# Fitting a nanobody to a helix and its flanking loops on an Acinetobacter hydrolase

This site on an Acinetobacter alpha/beta hydrolase mixes hydrophobic and polar chemistry. A helix exposing P101, I102, A104 and A105 lies among charged side chains and loops rich in aspartate and asparagine, so a binder must cover nonpolar surface without stranding the polar groups beside it. The structures and binding effects described here may be plausible, but they are computed, not measured.

Target sequence: MPWIQKNAPAKVDSKKTVLLGSSLGGLSSAYLALENPNQISHVVPLSGSFWWQNAPTDLPNGMSKIIRDKTSQPKQHWFITANSYESSRNNNELSILETSPIVAADLKSKGHDVHYQSYIGGHSYAVWQVALQDALKHFFVHK

Starting nanobody: EVQLVESGGGVVQPGGSLRLSCVASRINYRLKIIAWYRQTPGNQRDWLATIVPSGATFYADSVKGRFTVSRDNAKNTVYLQMNSLRPEDTALYYCRDLVRLYWGQGTLVTVSS

The two are predicted to dock like this:
């Protein structure tokens, strides 16, 4: 790609690769995208399980530590969603609804292009299908 | 120990506005990631908005465009500005620190004619 960009300035596109998943797949998609920033350009964690792995006392989740420990990475494009009934039922715990905005904020602080969207609903494929369509429109449809 | 303290609740007519505040009970505790919730009788607390230390904000669809969360780090205070209030916004409003999981005791907002 670099020599093509240097020698063909009018027309060189970077490869666009979208990684997506729901729940634990959303967590895994986020992790894999951060570990492979040159291969993954767009990321869609749908109701990501960012509450997984307890964070240090001074952080709300383990994904926040991973993001903050990254020093420099190529900019990636993120569409992060959570659903209104995905909050913790326990006052002493956080779940998807609480942790997803925090992950979005951490990614923004590292220079990523981040869109966060909440939806009314539960942990279900019906909502995730709508959210995925919204993500693809957001990334690839000019308005 | 640390408690969060909400203030600014009261009675307001539909279409009105209120501004809620959230502070810590100890002067040395810096507010970190703060979320606002509300609760009606017989229901679980509903998440409304979150603000992080950098000032980035996130909203539930039900309040987006009407409610604004903000912070003043010099005063160690987080605010919830509520505009265009409706009777269904009547609730007990809580702030919560999402790092240490502290809750406030709540401030009552009543929207009625």

Numbering is sequential along each chain, not by an antibody scheme. Mutations are always in the binder, and each step is compared with the parent sequence, the best design so far.

## CDR2 and CDR3 around the helix

Step 1 is A56->V, at a CDR2 residue that grazes target A105. The calculation shows no real preference, and the parent stays. Valine only brushes target K108, and binder Y59 loses its backbone hydrogen bond to target S118. The extra methyl groups seem to find little to cover.

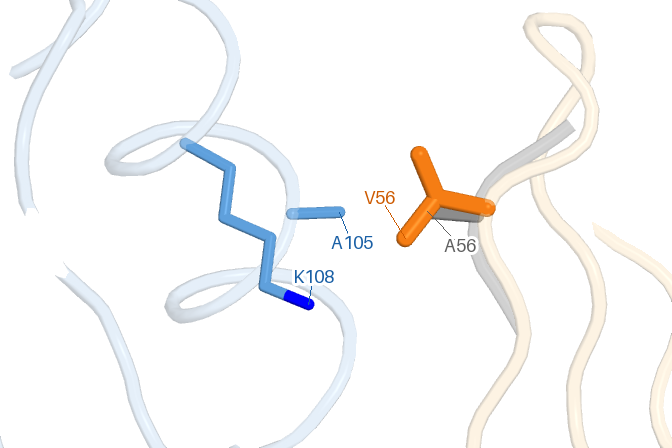
A56->V near target A105 and K108, with the old side chain gray, the new one orange and target residues blue. These views use one predicted model apiece and draw its polar contacts as dashes; the description keeps to bonds found in a majority of the models.

Step 2 makes R96->K + L98->V in CDR3. R96 hydrogen-bonds to the backbone of target N91 and E93, while L98 rests against target L94, E98 and I102. The pair is strongly disfavored by the calculation, and no reliable binding mode emerges. Lysine lacks arginine's planar array of donors and valine is shorter than leucine, so either could be responsible.

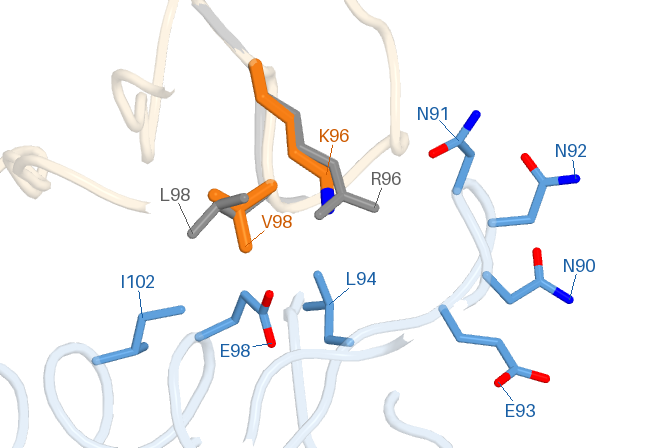
R96->K + L98->V, overlaid on the parent's pose, near target N91, E93, L94 and I102.

## Facing target P60, R68 and the helix

Step 3 combines I33->W + P53->E. In CDR1, I33 lies against target P60 and I102, while P53 in CDR2 has no consistent partner. The variant outperforms in silico and becomes the parent sequence. Tryptophan adds target L59, and E53 forms a salt bridge with target R68. Binder V52 gains target I102 and binder V99 gains target L59 and P60, although hydrogen bonds to target Q117 and S118 disappear. Both wider burial and charge pairing may contribute.

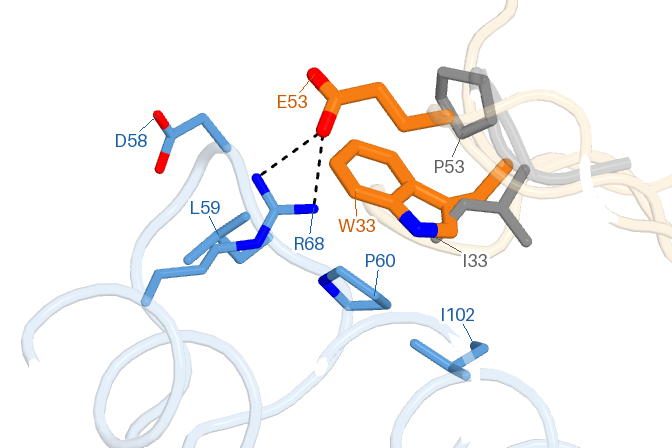
I33->W + P53->E beside target L59, P60, R68 and I102.

Step 4 tries V52->I + E53->I + S54->R + F58->Y. On the target, V52 covers I102 and A105, E53 pairs with R68, S54 skims S109, and F58 sits on P101, A105 and Y116. This set is expected to reduce affinity sharply. Its placement is uncertain, but trading an acid for isoleucine and adding an arginine plausibly suits target R68 poorly.

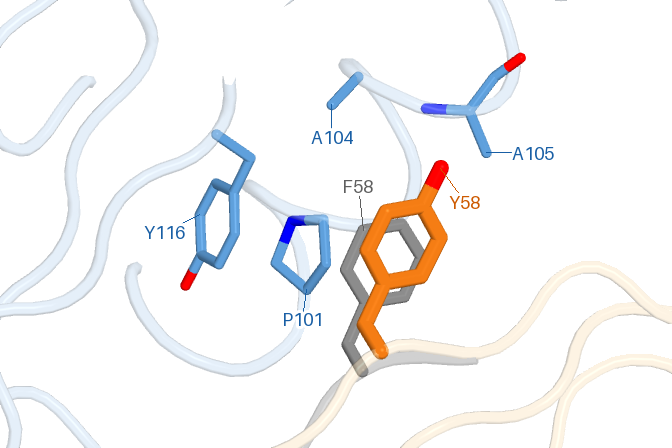
F58->Y with target P101, A104, A105 and Y116.

Step 5, T57->V, alters a CDR2 residue with no lasting target contact. Predicted affinity is essentially unchanged, so the parent is kept. The similarly shaped valine finds no partner either, suggesting that the hydroxyl matters little.

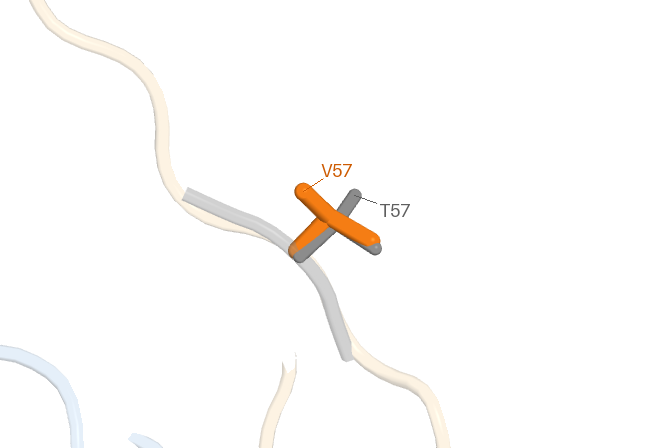
T57->V, with no target residue near enough to draw.

Step 6 brings W33->I + E53->R + S54->T + V99->T. W33 spans target L59, P60 and I102, E53 pairs with target R68, S54 is just within reach of target S109, and V99 lies along target D58, L59 and P60. The design underperforms badly in silico and has no dependable pose. Repulsion from target R68 and poorer hydrophobic cover of the loop are both candidates.

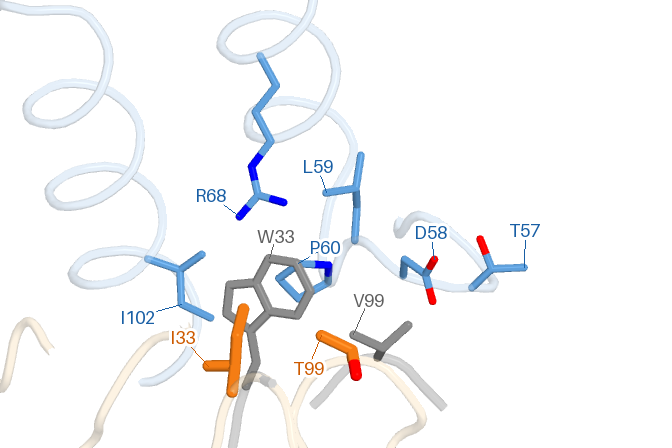
W33->I and V99->T near target D58, L59, P60 and I102.

Step 7 is V52->I + E53->D + F58->K + L98->I. V52 and F58 cover the target helix around A105, E53 reaches target R68, and L98 touches target L94 and I102. The calculation heavily disfavors the combination and cannot place it with confidence. Lysine would put a charge on a nonpolar patch, and aspartate may be too short for the salt bridge, but neither is tested alone.

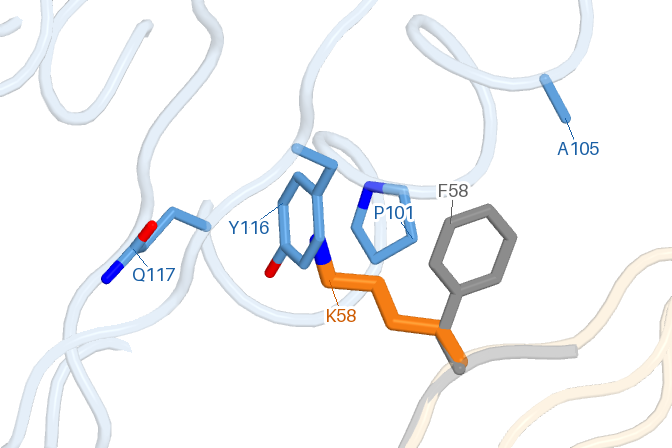
F58->K, overlaid on the parent's pose, near target P101, A105 and Y116.

## The target loops at T57–P60 and N91–L94

Step 8 makes V99->F, where valine contacts target D58, L59 and P60. It is expected to enhance affinity greatly and is carried forward. The ring keeps those contacts and extends to target T57, whose backbone now accepts a hydrogen bond from binder R100. A broad, flat side chain probably covers this loop more completely.

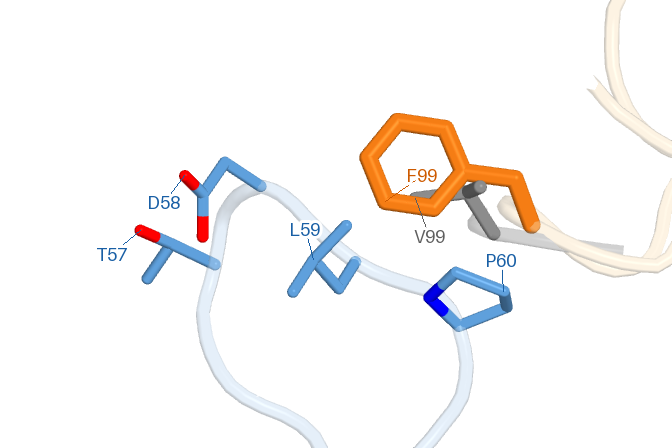
V99->F against target T57, D58, L59 and P60.

Step 9 combines W33->F + F58->Y + R96->N + L101->T. W33 covers target L59, P60 and I102, and F58 covers target P101, A104, A105 and Y116. R96 bonds to target S88 as well as the N91 and E93 backbone, while L101 leans on target N92 and L94. The result falls far below the parent in silico, with no convincing complex. Three side chains shrink together, and the shortened reach at 96 is one suspect.

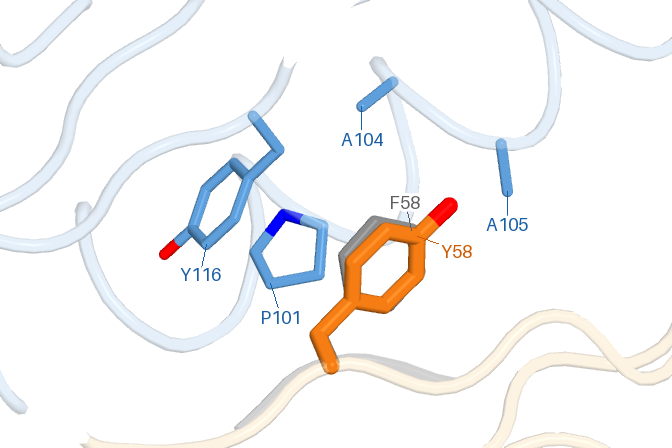
F58->Y, overlaid on the parent's pose, near target P101, A104, A105 and Y116.

Step 10 tests V52->F + E53->Q + F58->W + L101->T. V52 and F58 sit on the target helix, E53 pairs with target R68, and L101 meets target N92 and L94. A steep reduction in affinity is expected, and the binding mode is unresolved. Two enlarged side chains may crowd the helix, while glutamine gives up the charge pairing.

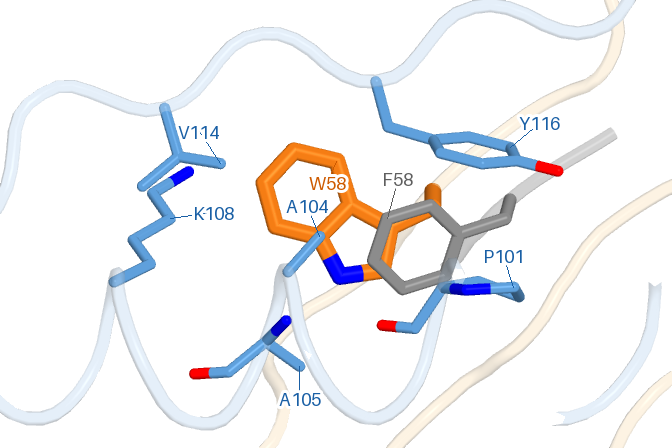
F58->W near target P101, A105, K108 and Y116.

Step 11 isolates W33->I, replacing the ring that lies over target L59, P60 and I102. This is strongly disfavored by the calculation. Isoleucine retains only target I102. Binder V52 loses that same partner, the E53 salt bridge breaks, and R96 releases target S88, against a new backbone hydrogen bond from binder D61 to target S118. In this parent, tryptophan appears to support contacts well beyond its own.

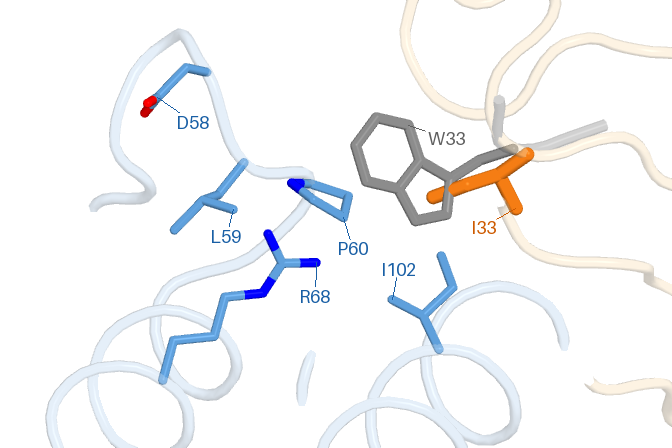
W33->I near target L59, P60, R68 and I102.

Step 12 is F58->P + Y59->V + L98->I + R100->K. F58 covers the target helix and Y116, Y59 grazes target S118, L98 touches target L94 and I102, and R100 bonds to the backbone of target T57. The variant underperforms by a wide margin in silico, without a trustworthy pose. Proline could distort the strand leaving CDR2, though the other mutations may share the blame.

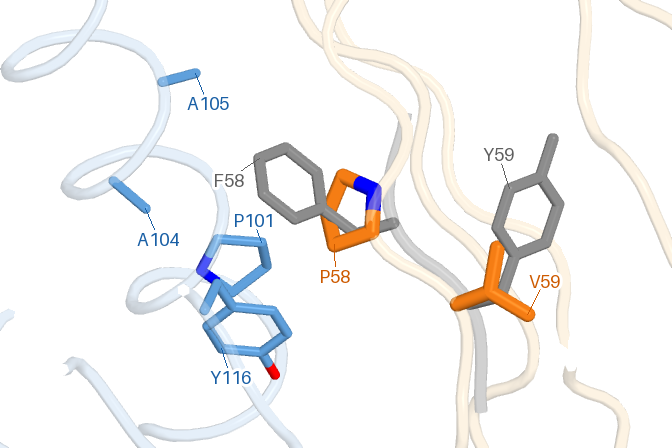
F58->P and Y59->V near target P101, A104, A105 and Y116.

Step 13 makes only R96->S, at the arginine bonded to target S88 and the backbone of N91 and E93. Affinity is expected to drop severely, and the binder no longer docks reliably. Serine is probably too short to reach those acceptors, which suggests that arginine anchors this loop.

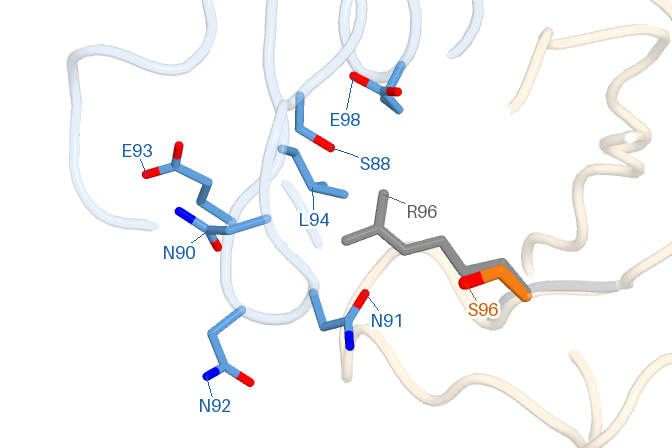
R96->S, overlaid on the parent's pose, near target S88, N91 and E93.

Step 14 pairs R96->Y + F99->Y, changing both that arginine and the ring on target T57 through P60. The calculation strongly disfavors it and yields no credible pose. Tyrosine cannot reproduce arginine's multiple donors, which could suffice as an explanation, so its effect at 99 remains unknown.

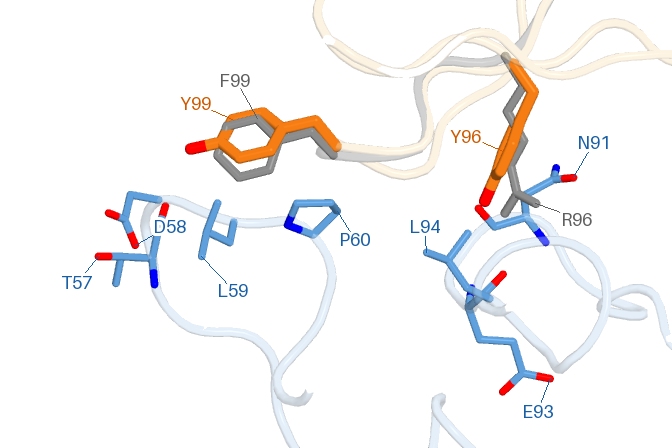
R96->Y + F99->Y, overlaid on the parent's pose, near target D58, L59, N91 and E93.

## CDR1 and CDR2 between loop and helix

Step 15 applies N28->T + W33->I + E53->R + F99->V. N28 has no regular target partner, W33 and F99 both cover target L59 and P60, and E53 pairs with target R68. It underperforms drastically in silico, leaving the geometry uncertain. Removing both rings and facing one arginine toward another are plausible causes.

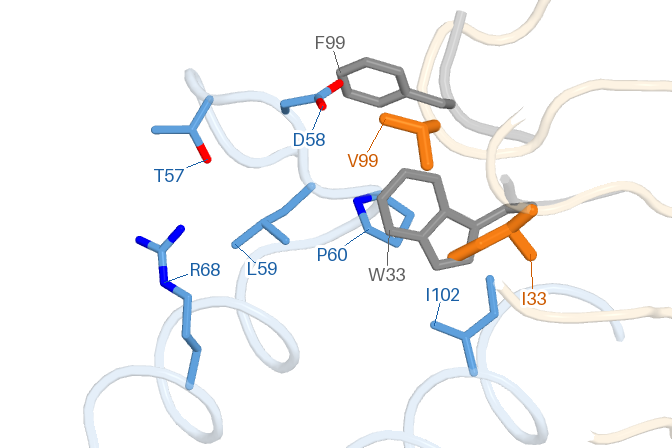
F99->V and W33->I near target D58, L59, P60 and I102.

Step 16 combines W33->I + I34->V + T57->V + F58->I. W33 covers target L59, P60 and I102, I34 and T57 make no consistent contact, and F58 rests on target P101, A104, A105 and Y116. The set is favored by the calculation and becomes the parent sequence.

I58 keeps all of phenylalanine's partners, I33 touches target P60 and I102, and V34 still makes no contact. The V57 backbone bonds to target K108, and binder K32 bonds to the backbone of target D58. Framework W47 shifts from target L97 to P101 and Y116, while the hydrogen bonds from binder Y37 to target E98 and from R96 to target S88 are lost. Since W33->I alone is strongly disfavored, context evidently matters. A smaller residue at 58 may let the binder settle differently, but no single mutation can be credited.

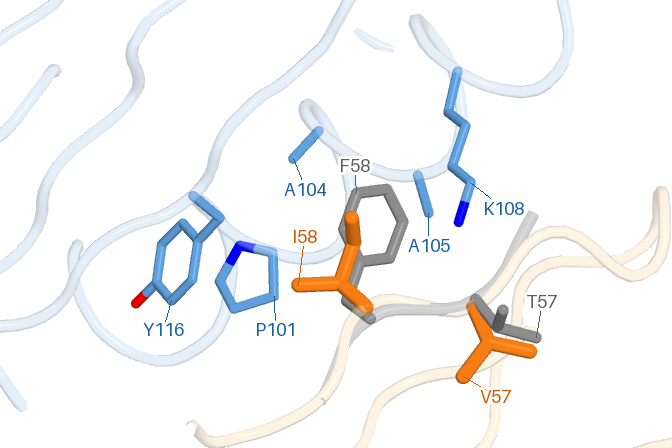
F58->I and T57->V near target P101, A105, K108 and Y116, with the previous binder overlaid on the new pose.

## What this target wants

The best design comes from step 16 and carries I34->V + P53->E + T57->V + F58->I + V99->F relative to the start. It far outperforms the starting nanobody in silico, with a confidently modelled interface.

Final sequence: EVQLVESGGGVVQPGGSLRLSCVASRINYRLKIVAWYRQTPGNQRDWLATIVESGAVIYADSVKGRFTVSRDNAKNTVYLQMNSLRPEDTALYYCRDLFRLYWGQGTLVTVSS

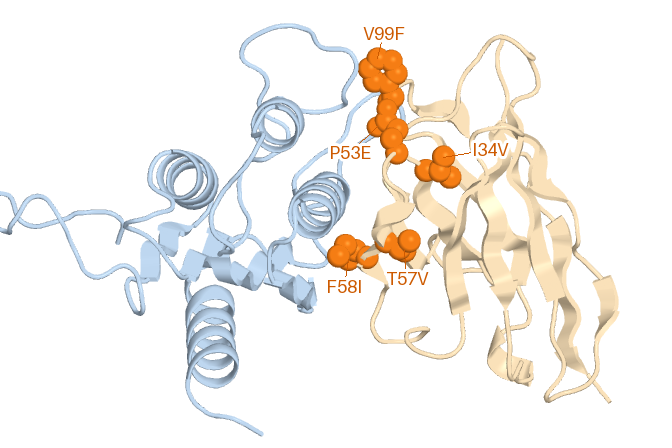
The final complex, with the target pale blue, the binder pale orange and side chains that differ from the start as orange spheres.

The predictions favor hydrophobic cover for the target helix and nearby Y116 and L94, supplied by binder I33, W47, V52, I58 and L98. In CDR3, the clearest single-mutation evidence supports phenylalanine at 99, against target D58 and L59, and arginine at 96, bonded to the target N91 backbone. Binder L101 and W103 also lie against the N91–L94 loop. Around this core, the modelled salt bridges join binder E53 to target R68 and binder K32 to target D58, though neither is tested alone.

The calculations argue against replacing R96 or shrinking F99. Every variant that gives up E53 is also disfavored, as are those placing lysine, proline, tyrosine or tryptophan at 58, but always alongside other mutations. Position 33 is best chosen together with its surroundings, since tryptophan is favored in one background while isoleucine serves in the best design.